Shaping a nanobody against a Bacteroides endonuclease/exonuclease/phosphatase family protein

The target, possibly one domain of this protein: MKNGDFGLSETPDSIGKKGWDAACERIVTWAVLKDKVSGREIAAFNTHFDHVGKVARRESAVLILEKIKQMAGDLPVIVIGDFNGTVDSEPVTVLTEGGMKNACVTAKVAYGPTWSFHDFGRIPVEKRRLIDFIFIKGAVEVERYRTIDDKPDNGYLSDHVPVMAILKL

The starting nanobody: QVQLQESGGGLVQAGGSLRLSCAASGSTSSIASMGWYRQAPGKQRELVAVILGEFTYYADSVKGRFTISRDNAKNTVYLQMDSLRPEDTAVYYCNALVMGLYFQRYWGQGTQVTVSS

In silico complex, binder last:
Amino acid sequence: MKNGDFGLSETPDSIGKKGWDAACERIVTWAVLKDKVSGREIAAFNTHFDHVGKVARRESAVLILEKIKQMAGDLPVIVIGDFNGTVDSEPVTVLTEGGMKNACVTAKVAYGPTWSFHDFGRIPVEKRRLIDFIFIKGAVEVERYRTIDDKPDNGYLSDHVPVMAILKL
Amino acid sequence: QVQLQESGGGLVQAGGSLRLSCAASGSTSSIASMGWYRQAPGKQRELVAVILGEFTYYADSVKGRFTISRDNAKNTVYLQMDSLRPEDTAVYYCNALVMGLYFQRYWGQGTQVTVSS
Repeated sequence: MKNGDFGLSETPDSIGKKGWDAACERIVTWAVLKDKVSGREIAAFNTHFDHVGKVARRESAVLILEKIKQMAGDLPVIVIGDFNGTVDSEPVTVLTEGGMKNACVTAKVAYGPTWSFHDFGRIPVEKRRLIDFIFIKGAVEVERYRTIDDKPDNGYLSDHVPVMAILKL
Repeated sequence: QVQLQESGGGLVQAGGSLRLSCAASGSTSSIASMGWYRQAPGKQRELVAVILGEFTYYADSVKGRFTISRDNAKNTVYLQMDSLRPEDTAVYYCNALVMGLYFQRYWGQGTQVTVSS
């Protein structure tokens, strides 16, 4: 099974470097996964874009598209994470203009709140933003998309709610 | 609440063209995206095209042949379908995604497109 990582920077092979105008060192982790039902493979990429650097977020999206072209071949691709940008923001639009489907926009069924980051409930609902996404490339249909706002009675499990997609390969 | 009304379907020979329209009414100010899915006999519904702001997406099977566009003043989305093939035969469904505080997706009733060889 193939897997690896790269940095979101001008030198992706050098892990632990801040890229462009980033405040933090950021990485992508990736793996080729096999669907046990169909036997088909999918390339999955997981990341967290910088919260400060606007250039870093844009260039990170560009770099991910380049890495997909190099490493995924004809495989279906999933890119997931916290992109620190909204659906109409530049890092998201770079990915979608590069041929990726945004699951929350293209799913047959979409439900749940239109936000993911809530800072353990400290952000008022009307000011919360959706900044976590699932992007898909290839012959894969997005059946359902959901933000999951279920929580235990005694508080929050995270400062983000989960996002989930159900795909048909 | 959003209602969607499709028009423009019909019978066409292979190589021909059709233009589908989908007019949105009701609470249209919250619509984030509009698009088209299609369902051929015996097949599952599949994505054809989506428009969100200035941004468009197309399924690989229709790239270069189909064009999605919108008229925001009329709250209407169009699908120009050129170089039609028998494999494009399907019921075409308009959809709208509303991103208020919660996701809501609305569907039209569908319009039949039949491409004869």

The site runs from the target's helical T93 to T106 region through a strand and loop ending at T114, with E141, Y145 and K168 alongside. The nanobody's CDR2 lies near the target's E97 and K101, its CDR3 follows the stretch from C104 to T114, and its framework meets T106, K108 and K168. Numbering is sequential along each chain, not by an antibody scheme.

All structures and binding effects here are computed, not measured. Each step makes substitutions in the nanobody and is compared with the baseline, the best design so far.

Step 1. Is it correct to say that S33A outperforms the baseline? Prediction: it does, and A33 is carried forward. This CDR1 residue only grazes the target's V105, as serine or alanine. Removing a hydroxyl may suit that nonpolar neighbor, but the contacts offer no clear explanation.

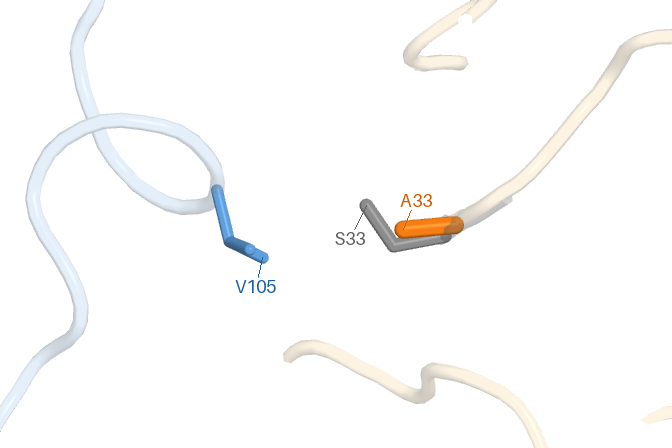
S33A near the target's V105, with the old side chain gray, the new one orange and target residues blue. Each close-up shows one of several predicted models, with close polar atoms joined by dashes; the description keeps to bonds found in a majority of the models.

Step 2. How do Y57I and L97V affect recognition of the target? Prediction: recognition suffers. In CDR2, Y57 rests against the target's K101, while isoleucine reaches T96 and T106 too. CDR3 position 97 skims the target's C104 and V105 either way. Wider contact brings no benefit here, and neither substitution can be blamed alone.

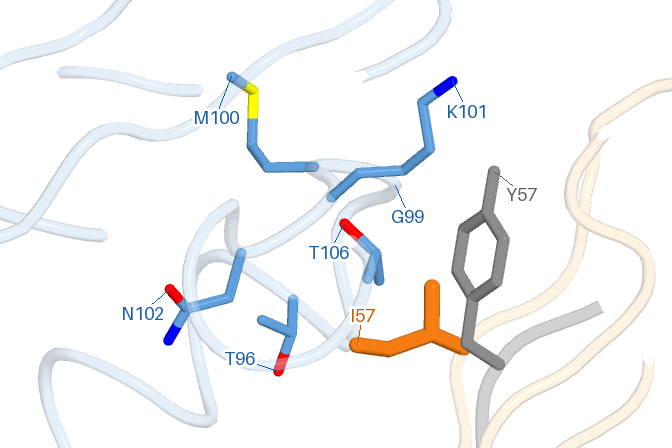
Y57I with the target's T96, K101 and T106.

Step 3. Does L101R make this a better binder? Prediction: no, it is about the same, so L101 stays. This CDR3 position hydrogen-bonds to the target's T114 through its backbone, which arginine does just as leucine does. That probably explains why such a different side chain is tolerated.

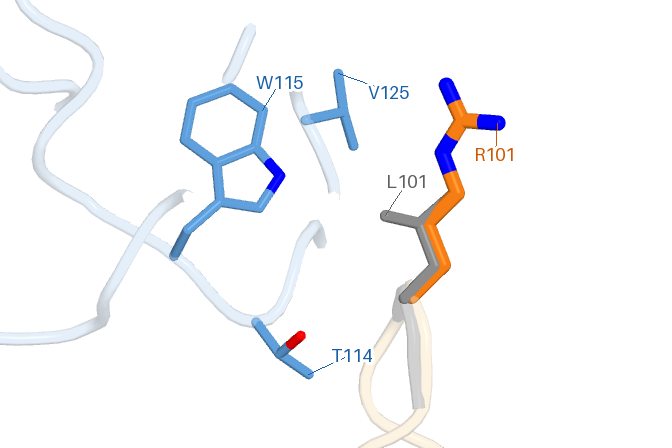
L101R with the target's T114, W115 and V125.

Step 4. Does the F55L and Y57R variant outperform the baseline? Prediction: it underperforms. CDR2's F55 lies against the target's T96 and E97, whereas leucine touches T93 and E97. R57 leaves the target's K101 and hydrogen-bonds to the G99 backbone. Losing both aromatic rings, or placing a positive charge near a lysine, might be the cost.

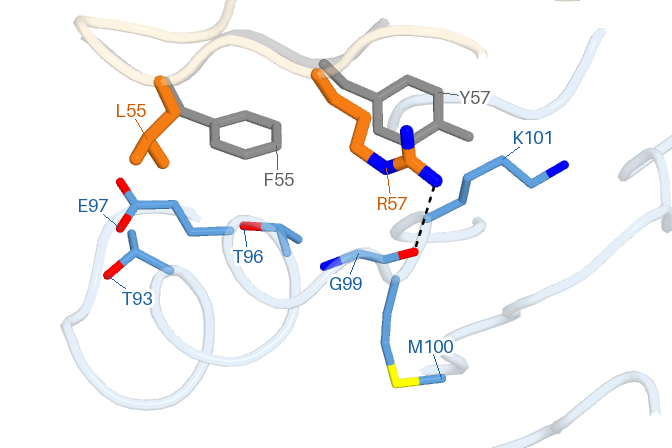
F55L and Y57R with the target's T93, T96, E97, G99 and K101.

Step 5. What does F55H do to recognition? Prediction: it looks essentially the same, and F55 stays. Histidine keeps a ring but adds polar nitrogens, exchanging contact with the target's T96 and E97 for contact with T93 and a hydrogen bond to E97. The trade appears even.

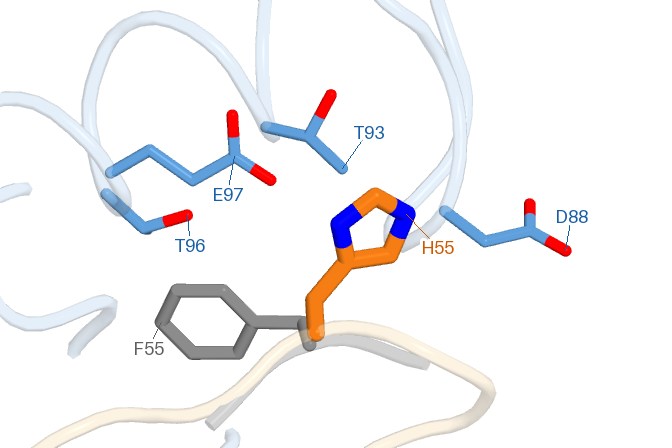
F55H with the target's T93, T96 and E97.

Step 6. Does L52Y improve the binder? Prediction: no, it makes no real difference. CDR2's L52 touches the target's V105, and the larger tyrosine also reaches V87. New hydrogen bonds appear elsewhere, including one from the nanobody's Y58 backbone to the target's K101, yet bring no net gain. The baseline keeps L52.

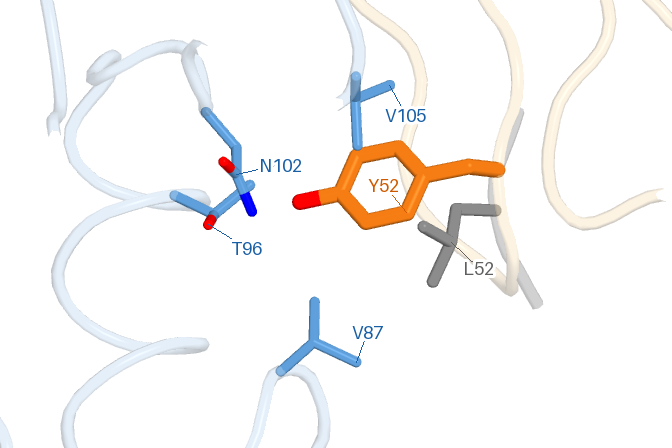
L52Y with the target's V87 and V105.

Step 7. Is it correct that L101Y with R105N beats the baseline? Prediction: no, the pair falls behind. Y101 keeps the backbone bonds to the target's T114 and adds contact with E126. CDR3's R105 hydrogen-bonds to the target backbone at V105 and A107, but the shorter asparagine bonds at A110 instead. That lost reach is a plausible cause, though it is not tested alone.

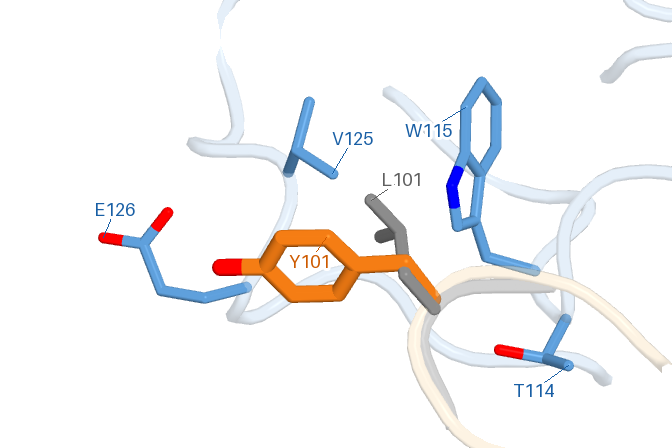
L101Y with the target's T114 and E126.

Step 8. How does recognition respond to F55E and F103W? Prediction: it suffers. E55 hydrogen-bonds to the target's T96 but sits near the like-charged E97. CDR3's F103 nestles among the target's C104, A110, Y111, P113, T114 and Y145. Tryptophan keeps these and adds hydrogen bonds to the P113 backbone and T147, while the nanobody's M99 loses T114. Repulsion or crowding could outweigh the additions.

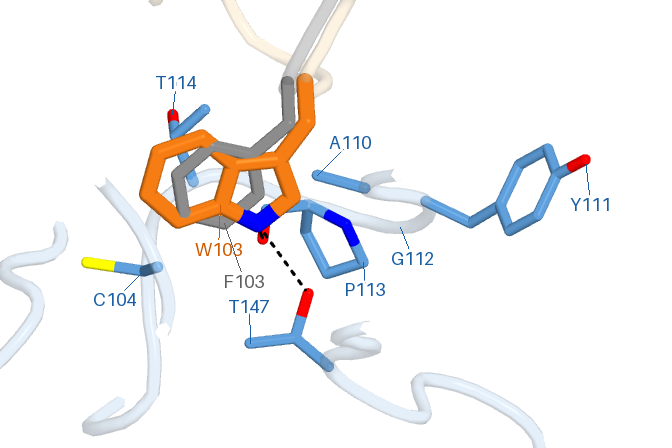
F103W with the target's C104, A110, Y111, P113 and T147.

Step 9. Do V50Q, L101S and F103W make a better binder? Prediction: no, a far worse one. In the baseline, CDR2's V50 brushes the target's V105 and T106, L101 bonds to T114 and F103 fills its pocket. The variant cannot be placed reliably on the target, so there are no new contacts to interpret and no single culprit.

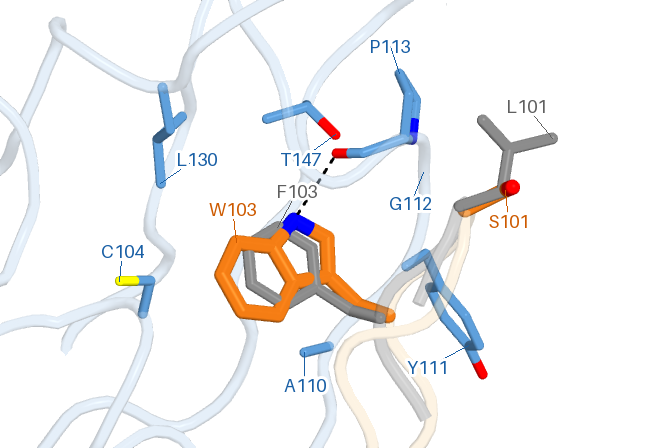
F103W and L101S, shown with the target's C104, Y111, P113 and T147.

Step 10. Does F55E with R105K outperform the baseline? Prediction: it does, and both are carried forward. E55 trades the ring's contacts with the target's T96 and E97 for a hydrogen bond to T96 and contact with T93. K105 gives up arginine's contact with the target's K108 but keeps the bonds to V105 and A107, as suits a long, positive donor facing backbone carbonyls. The credit cannot be divided.

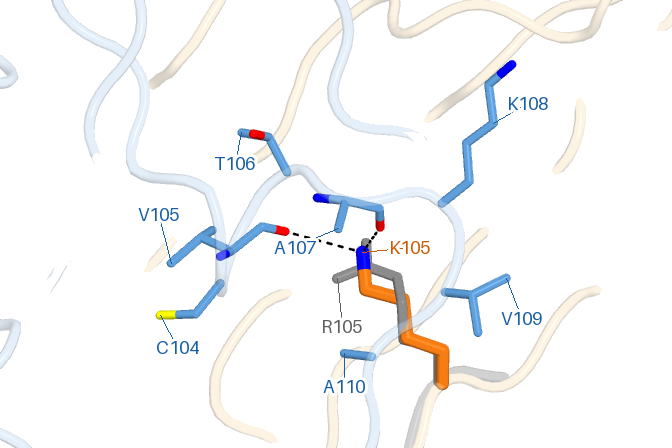
R105K with the target's V105, A107 and K108.

Step 11. What effect do A33S, Q104E and K105M have on recognition? Prediction: it suffers greatly. S33 undoes the earlier gain, still just touching the target's V105, and CDR3 position 104 loses its faint contact with A110. Methionine lies along the target's K108 to A110 but cannot donate lysine's hydrogen bonds to V105 and A107. Length without a donor may be insufficient, although all three changes could contribute.

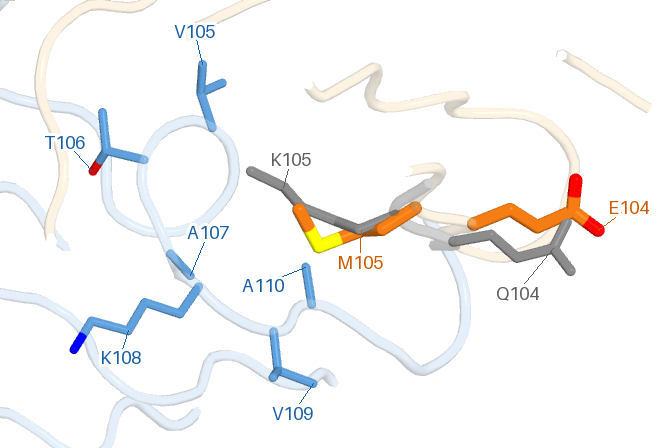
K105M and Q104E with the target's V105 to A110.

Step 12. Do E55Y, Y57T and Y102N improve the binder? Prediction: no, it is on par, and the baseline stands. Y55 drops the bond to the target's T96 and rests on T93 and E97. T57 keeps only K101 of tyrosine's broad target patch, and CDR3's N102 keeps G112 but loses P113. New framework contacts with the target's E141 may compensate, or those tyrosines may contribute little.

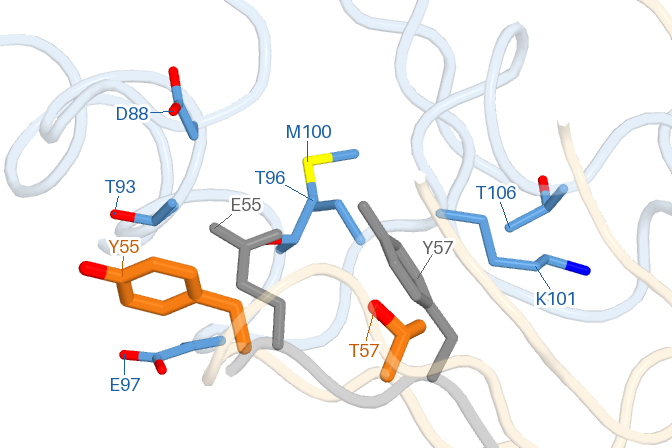
Y57T and E55Y with the target's T93, T96, E97 and K101.

Step 13. Is it correct to say that F103I outperforms the baseline? Prediction: no, it underperforms. Isoleucine touches all of phenylalanine's target neighbors and keeps the backbone bond to G112, while the nanobody's L52 loses the target's V105. This lone substitution suggests that shape matters: a flat ring probably fills the pocket better than a branched chain.

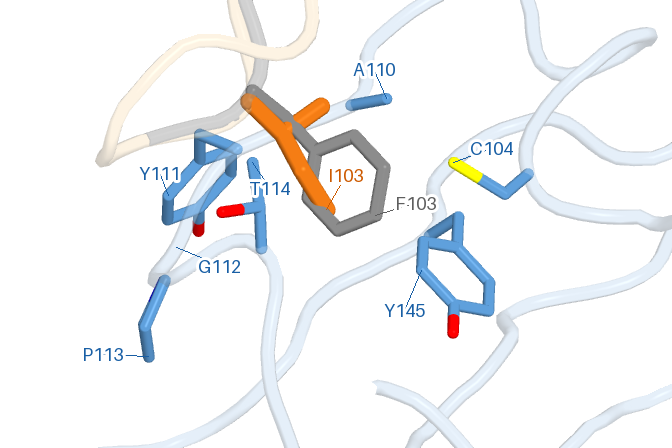
F103I with the target's C104, A110, Y111, P113 and Y145.

Step 14. How do E54K and L101R affect recognition? Prediction: it looks essentially unchanged, and neither is kept. CDR2 position 54 has no lasting target contact with either charge, and R101 again preserves the backbone bonds to the target's T114. Neither side chain appears to take much part in the interface.

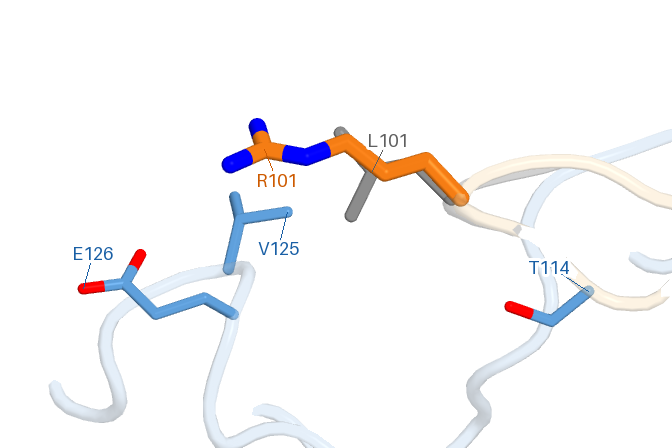
L101R with the target's T114, V125 and E126.

Step 15. Do E55H, Y57S and L101S make a better binder? Prediction: yes, and all three enter the baseline. H55 hydrogen-bonds to the target's E97 in place of T96, removing a negative charge beside that glutamate. S57 gives up nearly all of tyrosine's contacts, and S101 retains the bonds to the target's T114. The nanobody's L47 gains a backbone bond to the target's E141, and L52 reaches D88. Smaller side chains may let the surfaces settle together, but no substitution is isolated.

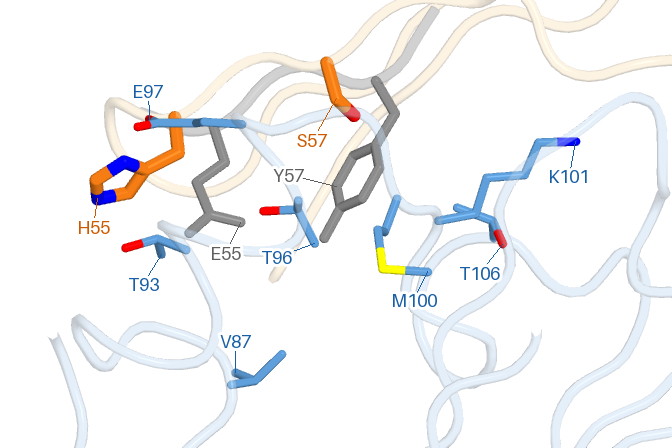
Y57S and E55H with the target's T93, T96, E97 and K101.

Step 16. Does the H55Y, S101R and F103I variant surpass the baseline? Prediction: it falls short. Y55 loses the bond to the target's E97 and rests on T96, while R101 still bonds to T114. I103 no longer reaches the target's L130 or Y145, and the nanobody's L47 loses its bond to E141. F103I is unfavorable alone, making it a likely contributor.

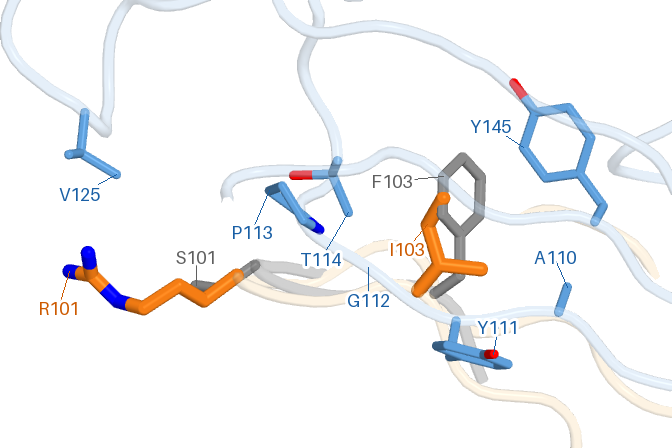
F103I and S101R with the target's Y111, P113, T114 and Y145.

Step 17. What do L52I, T56I and S101R do to recognition? Prediction: it weakens. I52 keeps the target's V87 and V105 but loses D88, CDR2 position 56 only grazes E97 either way, and R101 keeps its bonds to T114. Framework backbone bonds from R45 and L47 to the target's K108 and E141 disappear, hinting at a shift in the overall fit.

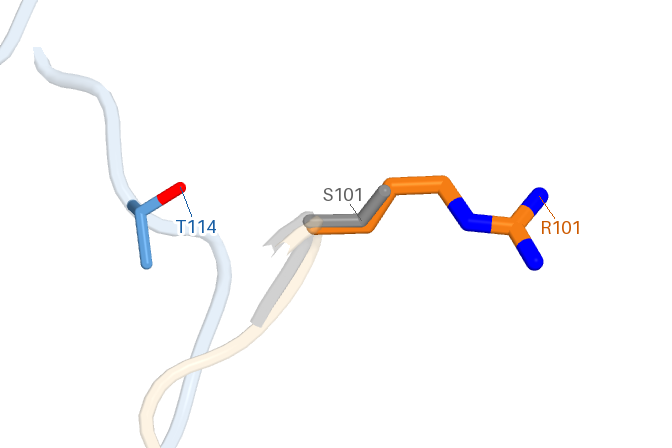
S101R beside the target's T114.

Step 18. Do G100R and K105S make this a better binder? Prediction: no, a worse one. CDR3's R100 keeps glycine's backbone bond to the target's T114. The short S105 bonds to the target backbone at A110 instead of V105 and A107, much as asparagine does. Lost reach is again a likely cost, though replacing a flexible glycine may matter too.

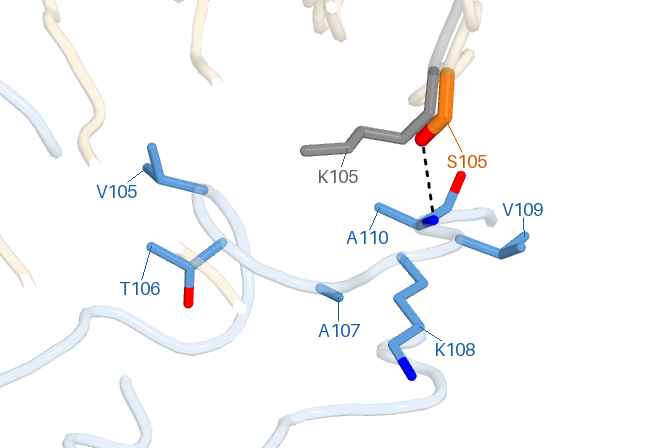
K105S with the target's V105, A107 and A110.

The best design comes from step 15 and carries S33A, F55H, Y57S, L101S and R105K. It is predicted to bind far better than the start, with a confidently modelled interface.

The final nanobody: QVQLQESGGGLVQAGGSLRLSCAASGSTSSIAAMGWYRQAPGKQRELVAVILGEHTSYADSVKGRFTISRDNAKNTVYLQMDSLRPEDTAVYYCNALVMGSYFQKYWGQGTQVTVSS

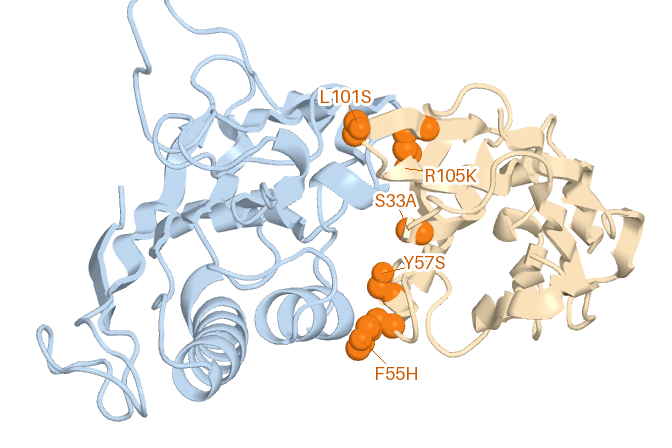
The final complex, with the target pale blue, the nanobody pale orange and side chains that differ from the start as orange spheres.

What does this target want? The predictions favor a CDR3 anchored by phenylalanine at 103, in the pocket lined by the target's C104, A110, Y111, P113 and Y145. They also favor a long, positive hydrogen-bond donor at 105, lysine or arginine, reaching the target backbone at V105 and A107. Nanobody positions 100 and 101 hold the target's T114 through their backbones, and 101 has some freedom in its side chain. Framework residues Y37, R45, L47 and W107 support the fit at the target's T106, K108 and E141.

Around this core, the predictions favor alanine over serine at nanobody position 33, and the combination of H55, bonded to the target's E97, with small serines at 57 and 101. Leucine serves at 52. They disfavor isoleucine at 103 and, less certainly because other substitutions accompany them, tryptophan at 103 and short or nonpolar residues at 105. Extra contacts alone are a poor guide to predicted binding.